Researcher: The binder covers a surface of helices, short strands and loops on a bacterial LysR family transcriptional regulator. It is a nanobody, numbered sequentially along its chain.

Target: MDNGDGHWENGVADLTDLNAFLQVARSQGFRQAARESGISSSALSDAVKRLEDQLGVRLFNRTTRSVLMTDAGRLLLERTAPAFAEVASALNEVKSSRGRTSG

Starting binder: QVQLQESGGGLVQAGGSLRLSCATSTHILKFDFMAWFRQAPGKEREFVAVLATRDGSTDYANSVKNRFTISRDNAKNTVYLQMNSLKPEDTAVYYCAATSGLDSVTDPDDYANWGQGTQVTVSS

Modelled complex:
């Protein structure tokens, strides 16, 4: 896990926006991601657009026929999804140890 | 709160043409998609045409394909529907709609912003 760039890692909007991207990518669509997350499709789209603007690249091509991930989107997914899974795992480990109250 | 305002509706003879306009209170690129829907009396709102705002791709309901054209003028924050070869079956209230975050662009339930509608009546 690399947390060396505050612009990259710890901007509340950046991290929230990256999570929105991952939710859309994993659900293969904005509507399904909205159902699974409880975040509106519009808010997910806005978050992904902010991330795209910040990175200077498109992560999805949004045509009238499809919403498809770009090569940049696939790269981002491939590089960041394992990191988020590790973070989720670590948080679950902490929650399990707090349930035991080891102190 | 985005405002959409349709105009250009009216009464027209079958075979005639009309151009509808939809002015938005914000820049068109705020949305991912802008679309036209229509609703005839006693029927559900149905898809007519859609424009993807970033790449300019378009799609149309089969019933209007080759007769209707969706277009835009970004400087005027306006989307248009050119309707040619109009038929009595095209009689409806036409609605402009805009949204972001769609997987399907033809479902009215996926559109978050709507205009008030403009009546188009095509007489025989």
């Amino acid at each position: 896990m690399d947390n060396g760039d505050g612009h990259w890692e710890n901007g509340v909007a950046d991290l929230t926006d990256l999570n929105a991207f991952l939710q859309v990518a994993r659900s293969q669509g904005f509507r399904q991601a909205a159902r699974e997350s409880g975040i509106s499709s519009s808010a997910l789209s806005d978050a992904v657009k902010r991330l795209e603007d910040q990175l200077g690249v498109r992560l999805f091509n949004r045509t009238t026929r499809s919403v498809l991930m770009t090569d940049a989107g696939r790269l981002l997914l491939e590089r960041t999804a394992p990191a988020f899974a590790e973070v989720a795992s670590a948080l679950n480990e902490v929650k399990s140890s707090r349930g035991r109250t080891s102190g | 709160q985005v405002q959409l305002q349709e105009s250009g509706g009216g009464l027209v003879q079958a075979g005639g043409s009309l151009r509808l306009s939809c002015a938005t209170s914000t820049h068109i690129l705020k949305f991912d998609f802008m679309a036209w829907f229509r609703q005839a009396p006693g029927k559900e709102r149905e898809f007519v045409a859609v424009l993807a705002t970033r790449d300019g791709s378009t799609d149309y309901a089969n019933s209007v394909k080759n007769r209707f054209t969706i277009s835009r003028d970004n400087a005027k924050n306006t989307v248009y529907l050119q309707m040619n070869s109009l038929k009595p079956e095209d009689t409806a209230v036409y609605y402009c709609a805009a949204t972001s975050g769609l997987d399907s662009v033809t479902d009215p339930d996926d559109y978050a912003n709507w205009g008030q509608g403009t009546q188009v009546t095509v007489s025989s």

Modeller: Every structure and outcome here is computed, and nothing is measured.

Researcher: In the binder's CDR3, does glutamine in place of Gly101, with serine in place of Asp103, favour binding?

Modeller: It is predicted to disfavour it, with no reliable pose. Asp103 hydrogen-bonds to the backbone of the target's Phe30 and Arg31, which serine may not reach, and glutamine may crowd the helices beside Gly101.

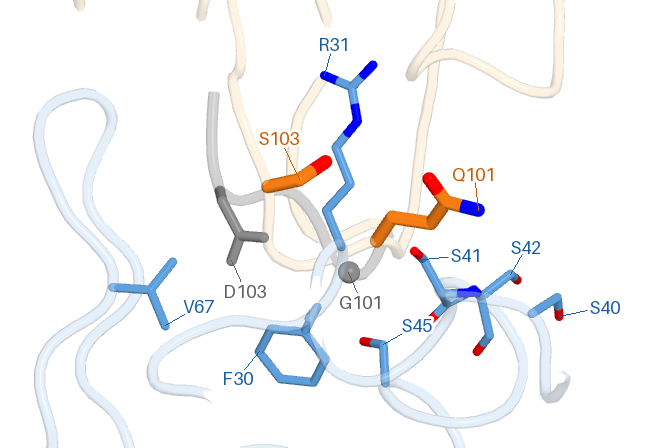
Gln101 and Ser103, overlaid on the earlier pose near target Phe30, Arg31 and Ser41, with old side chains gray, new ones orange and the target blue. Only one of the repeated predictions is pictured each time, with dashes for its possible hydrogen bonds; a bond that most other predictions lack is treated as absent in the text.

Researcher: Is tyrosine in place of Val50, with methionine in place of Leu102, expected to increase affinity?

Modeller: No, a decrease is expected, and the pose becomes uncertain. Val50 in CDR2 rests against the target's Thr64, where a ring may not fit. Leu102 only grazes target Phe30 and Val67.

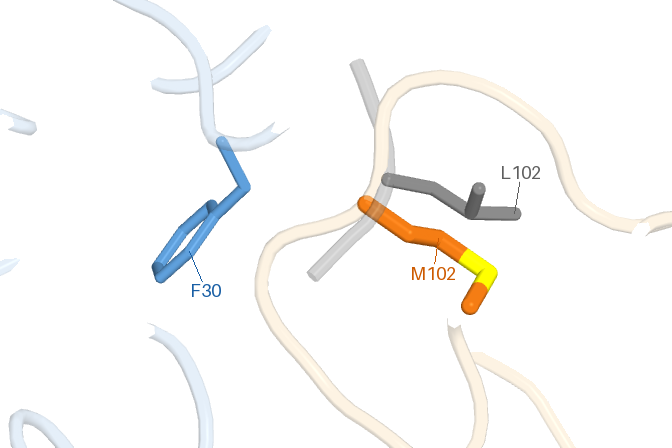
Methionine in place of Leu102, near target Phe30.

Researcher: Would binding be unaffected by glycine in place of Asp32, serine in place of Leu51, isoleucine in place of Val105 and proline in place of Asp110?

Modeller: No, predicted binding drops, without a dependable pose. Asp32 in CDR1 forms salt bridges with the target's Lys49 and Arg62, and Asp110 with its Arg31. Losing those acids plausibly matters more than the changes beside target Thr64.

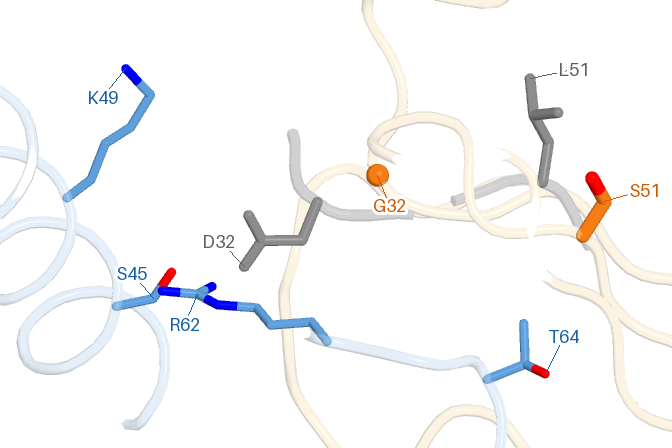
Gly32 and Ser51, near target Ser45, Lys49, Arg62 and Thr64.

Researcher: What would you anticipate from asparagine in place of Leu29, threonine in place of Ser100, tryptophan in place of Asp103 and threonine in place of Val105?

Modeller: A predicted decline, with no settled placement. Tryptophan cannot accept hydrogen bonds from the target's backbone as Asp103 can, though any of these mutations could contribute.

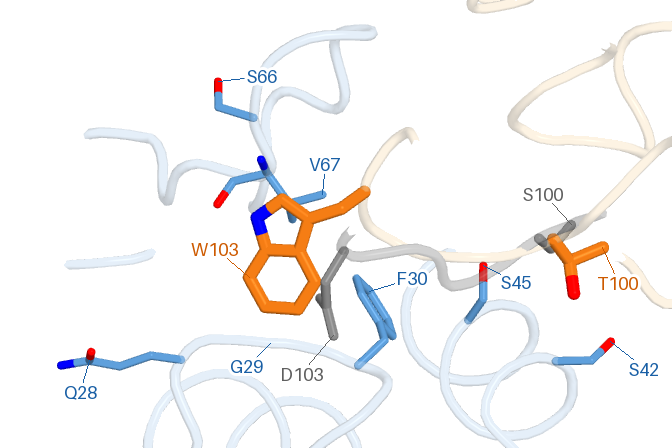
Trp103 and Thr100, overlaid on the earlier pose near target Phe30, Ser42 and Val67.

Researcher: Does leucine in place of Ser57, with histidine in place of Ser100, help or hinder binding?

Modeller: It hinders it in the prediction, leaving the pose unresolved. Leucine lacks the hydroxyl that Ser57 offers the target's Thr64 backbone, and histidine may be too large beside target Ser42 and Ser45.

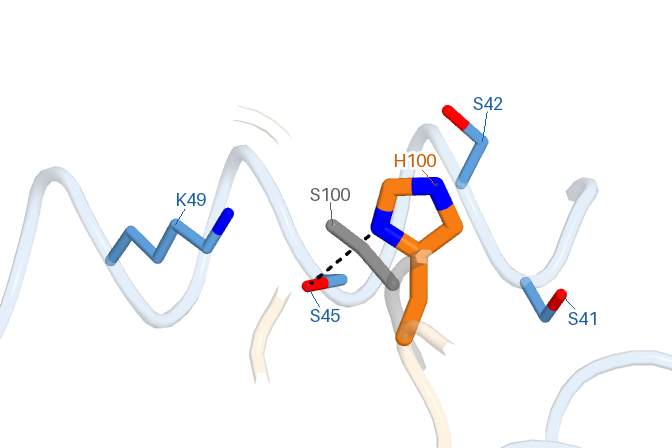
Histidine in place of Ser100, near target Ser41, Ser42, Ser45 and Lys49.

Researcher: Should glutamate in place of Ala52, with aspartate in place of Gly101, raise affinity?

Modeller: No, it is expected to fall, and no clear pose emerges. Ala52 lies against the target's Thr63, and Gly101 skims its Phe30 and Ser41. Both spots may lack room for a charged group.

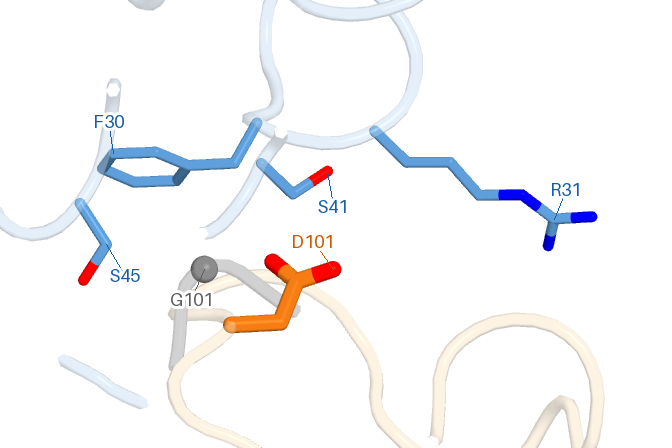
Aspartate in place of Gly101, near target Phe30, Arg31 and Ser41.

Researcher: Is binding unchanged by asparagine in place of Ser57, serine in place of Thr58, and glutamate in place of both Asp103 and Asp110?

Modeller: No, modelled binding drops, and the placement is unreliable. Ser57 and Thr58 hydrogen-bond to the target's Thr64, while the acids engage its Arg31. The charges survive, so altered reach may matter, but no culprit is isolated.

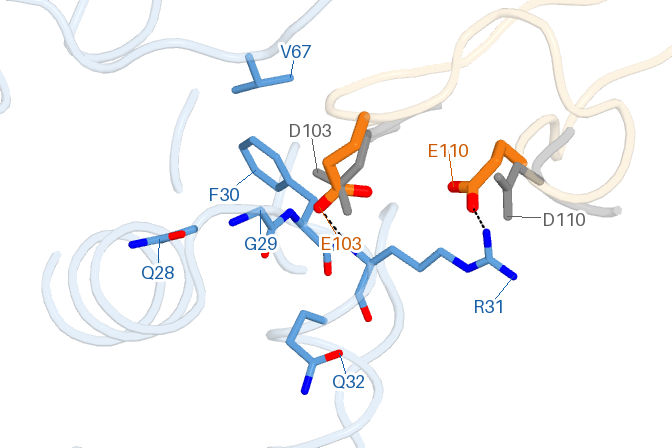
Glu103 and Glu110, near target Gly29, Phe30 and Arg31.

Researcher: What do you expect from serine in place of both Leu29 and Leu102?

Modeller: A predicted improvement, making this the running best. Leu29 only brushed the target's Lys49, whereas Ser29 hydrogen-bonds to it through the binder's backbone. Ser102 still grazes target Val67 but leaves Phe30. Neither leucine was packing much, so small polar residues may suit these edges.

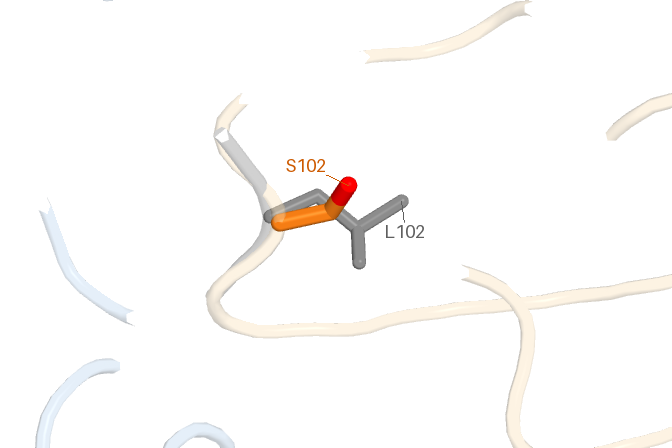
Serine in place of Leu102, with no target residue close enough to draw.

Researcher: On that design, is binding favoured by arginine in place of Asp32, isoleucine in place of Leu51, and tyrosine in place of both Ser102 and Asp109?

Modeller: It is strongly disfavoured in the prediction, with no trustworthy pose. Arg32 would face the target's Lys49 and Arg62, probably turning attraction into repulsion. The other positions had little or no contact.

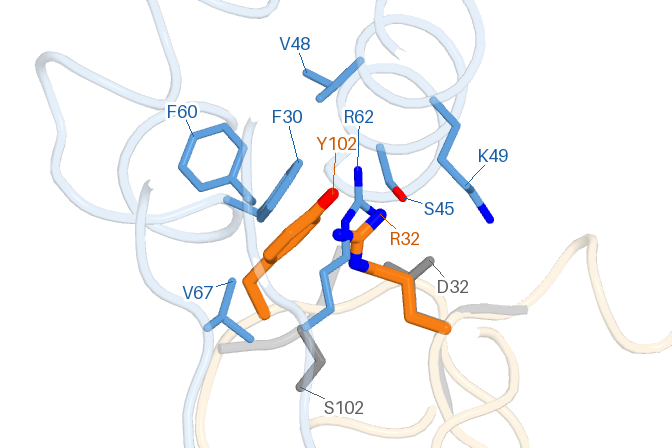
Tyr102 and Arg32, overlaid on the earlier pose near target Phe30, Lys49 and Arg62.

Researcher: Is higher affinity expected with tyrosine in place of Ser29, phenylalanine in place of Leu51, alanine in place of Gly101 and tyrosine in place of Asp103?

Modeller: No, a large decrease is expected, and the pose is uncertain. Every mutation adds bulk, and the acid that bonds to the target's Phe30 and Arg31 backbone is gone again.

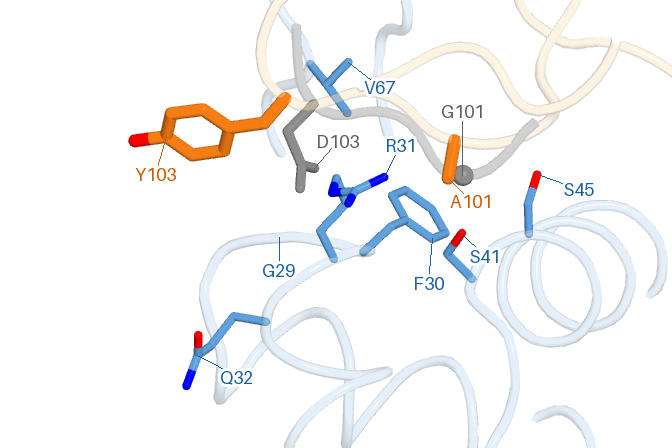
Tyr103 and Ala101, overlaid on the earlier pose near target Phe30, Arg31 and Ser41.

Researcher: Would histidine in place of Phe33, with asparagine in place of Asp55, leave binding as it is?

Modeller: No, predicted binding falls, with no firm placement. Phe33 lies against the target's Arg62 and Thr63, and Asp55 is just within reach of them. A smaller ring may pack less well, and asparagine removes a negative charge near arginine.

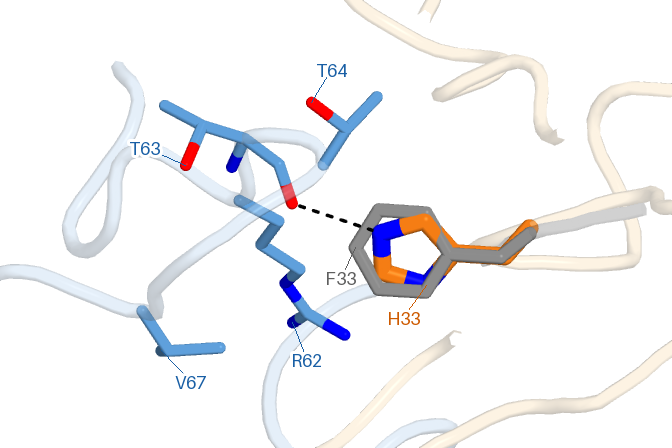
Histidine in place of Phe33, near target Arg62, Thr63 and Thr64.

Researcher: What would you anticipate from tyrosine in place of Phe33, with glutamate in place of Asp103?

Modeller: A computed improvement, and both carry into the running best. Tyr33 stops packing against the target's Arg62 but stays on Thr63 and adds a hydrogen bond to its backbone. The longer Glu103 reaches target Val67 and keeps the Phe30 backbone bond, though not the Arg31 one. Elsewhere, the binder's Gly101 gains a backbone hydrogen bond to target Ser41, its Arg54 moves away from the like-charged Arg62, and its Asp32 loses packing there. Glu103 also appeared in an earlier decline, so its companions seem to matter.

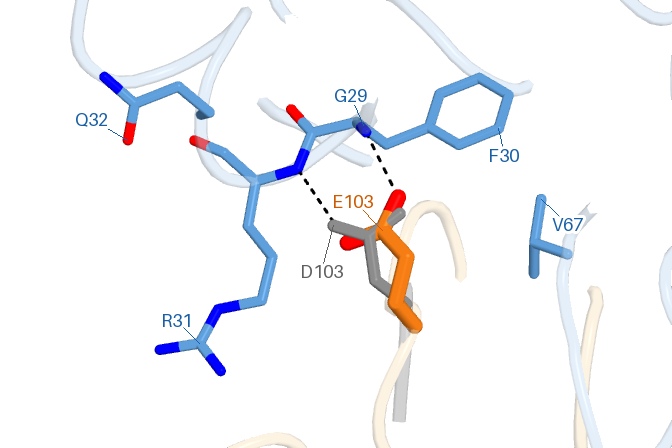
Glutamate in place of Asp103, near target Gly29, Phe30, Arg31 and Val67.

Researcher: Does asparagine in place of Arg54, with tyrosine in place of Thr58, favour binding?

Modeller: It is predicted to disfavour it greatly, with no credible pose. Arg54 forms salt bridges with the target's Glu52 and Asp53, which short, neutral asparagine cannot. Tyrosine might also disturb the bond from Thr58's backbone to target Thr64.

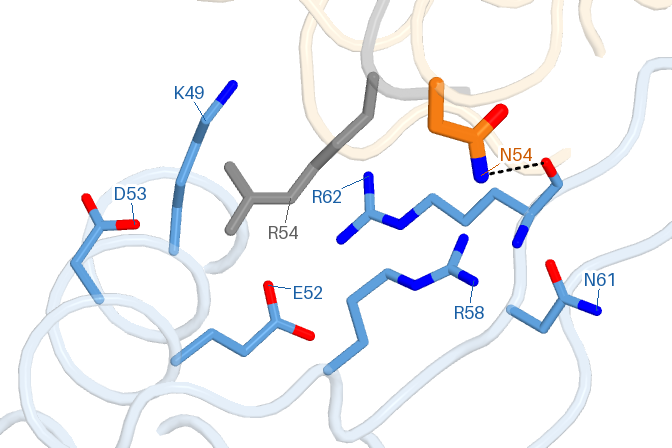
Asparagine in place of Arg54, near target Lys49, Glu52, Asp53 and Arg58.

Researcher: Should affinity rise with aspartate in place of Lys30, glutamate in place of Asp55, valine in place of Thr99 and proline in place of Val105?

Modeller: Yes, an increase is expected, and all four join the running best. The contacts don't explain it: Asp30 keeps the backbone bond to the target's Lys49, Glu55 and Pro105 still rest on its Thr63 and Thr64, and Val99 has no steady contact. The binder's Arg54 even loses its bridge to target Glu52 and its packing on Arg58. Perhaps an acid suits the vicinity of Lys49, or proline stiffens CDR3.

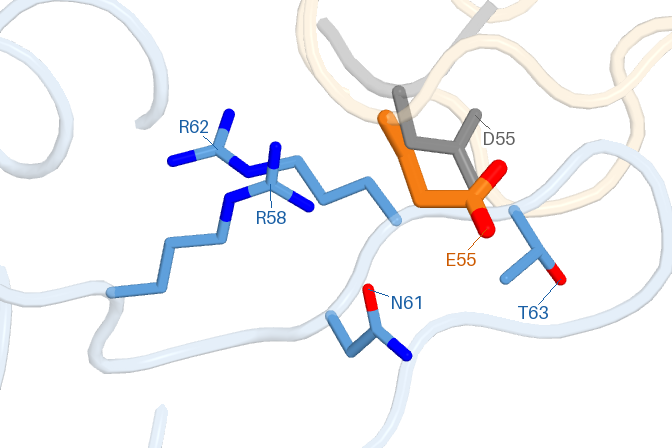
Glutamate in place of Asp55, near target Arg58, Arg62 and Thr63.

Researcher: Is binding indifferent to arginine in place of Ser100, with threonine in place of Gly101?

Modeller: No, predicted binding drops sharply, and the pose is undetermined. Ser100 sits against the target's Ser42, and Gly101's backbone bonds to its Ser41. This close approach probably leaves little room for larger side chains.

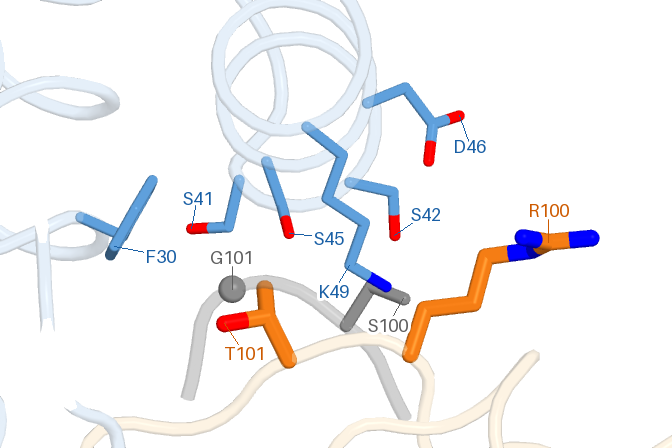
Arg100 and Thr101, near target Ser41, Ser42 and Ser45.

Researcher: What do you expect from glutamate in place of both Asp109 and Asp110?

Modeller: Essentially no predicted change, so the running best stays. Position 109 has no steady contact either way, and Glu110 keeps the salt bridge to the target's Arg31, suggesting that charge matters more than length there.

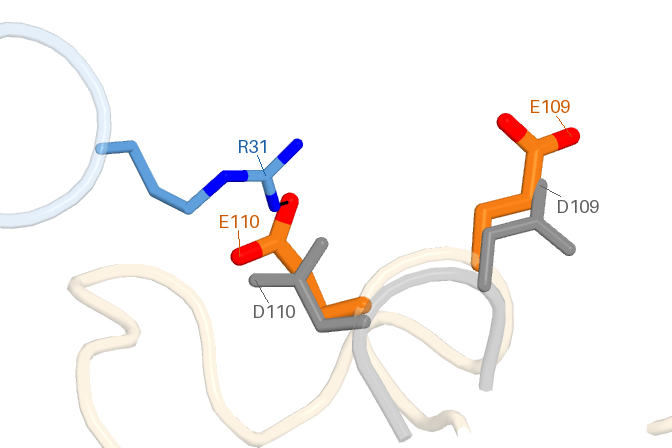
Glu109 and Glu110, near target Arg31.

Researcher: Does lysine in place of Ser104, with glutamate in place of Asp110, favour binding?

Modeller: It is heavily disfavoured in the prediction, with no convincing pose. Glu110 was tolerated in the previous design, which points to Lys104. Ser104 has no steady contact, but a positive charge might repel the target's Arg31 or distract the neighbouring binder acids.

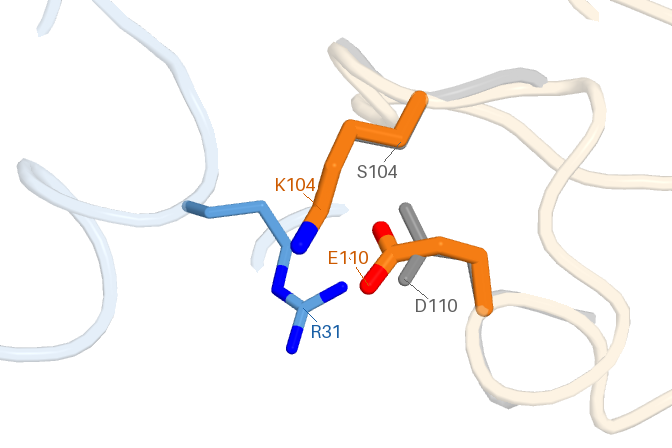
Lys104 and Glu110, overlaid on the earlier pose near target Arg31.

Researcher: Which design is best overall?

Modeller: The one carrying Ser29, Asp30, Tyr33, Glu55, Val99, Ser102, Glu103 and Pro105. It is predicted to bind far better than the start, with a confidently modelled interface.

Its sequence: QVQLQESGGGLVQAGGSLRLSCATSTHISDFDYMAWFRQAPGKEREFVAVLATREGSTDYANSVKNRFTISRDNAKNTVYLQMNSLKPEDTAVYYCAAVSGSESPTDPDDYANWGQGTQVTVSS

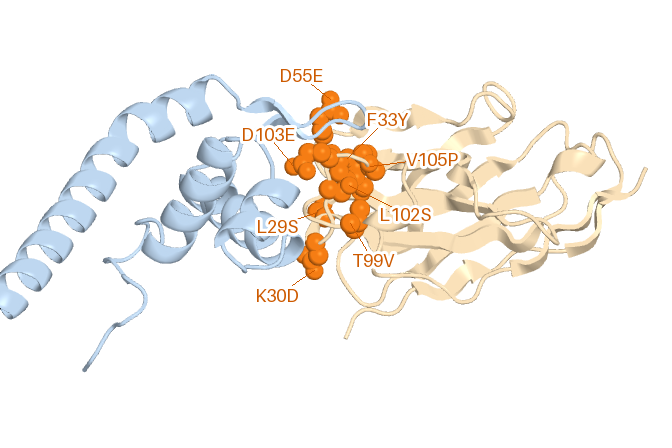
The whole final complex, with the target pale blue, the binder pale orange and side chains that differ from the start as orange spheres.

Researcher: What does this target want from a binder?

Modeller: The predictions favour acids facing its basic residues: binder Asp32 against target Lys49 and Arg62, and either acid at 110 against Arg31. Binder Arg54 supplies the opposite charge for target Asp53. They favour an acid at 103 for the target's Phe30 and Arg31 backbone, and Tyr33 and Ser57 for its Thr63 and Thr64 backbone. Compact binder residues at 50, 52 and 105 cover those threonines, while Ser100 and Gly101 fit closely against target Ser42 and Ser41.

They disfavour bulk at binder positions 100 and 101, rings at 103, losing the acid at 32, and a positive charge at 104. Because the mutations came in groups, each of these preferences remains an inference.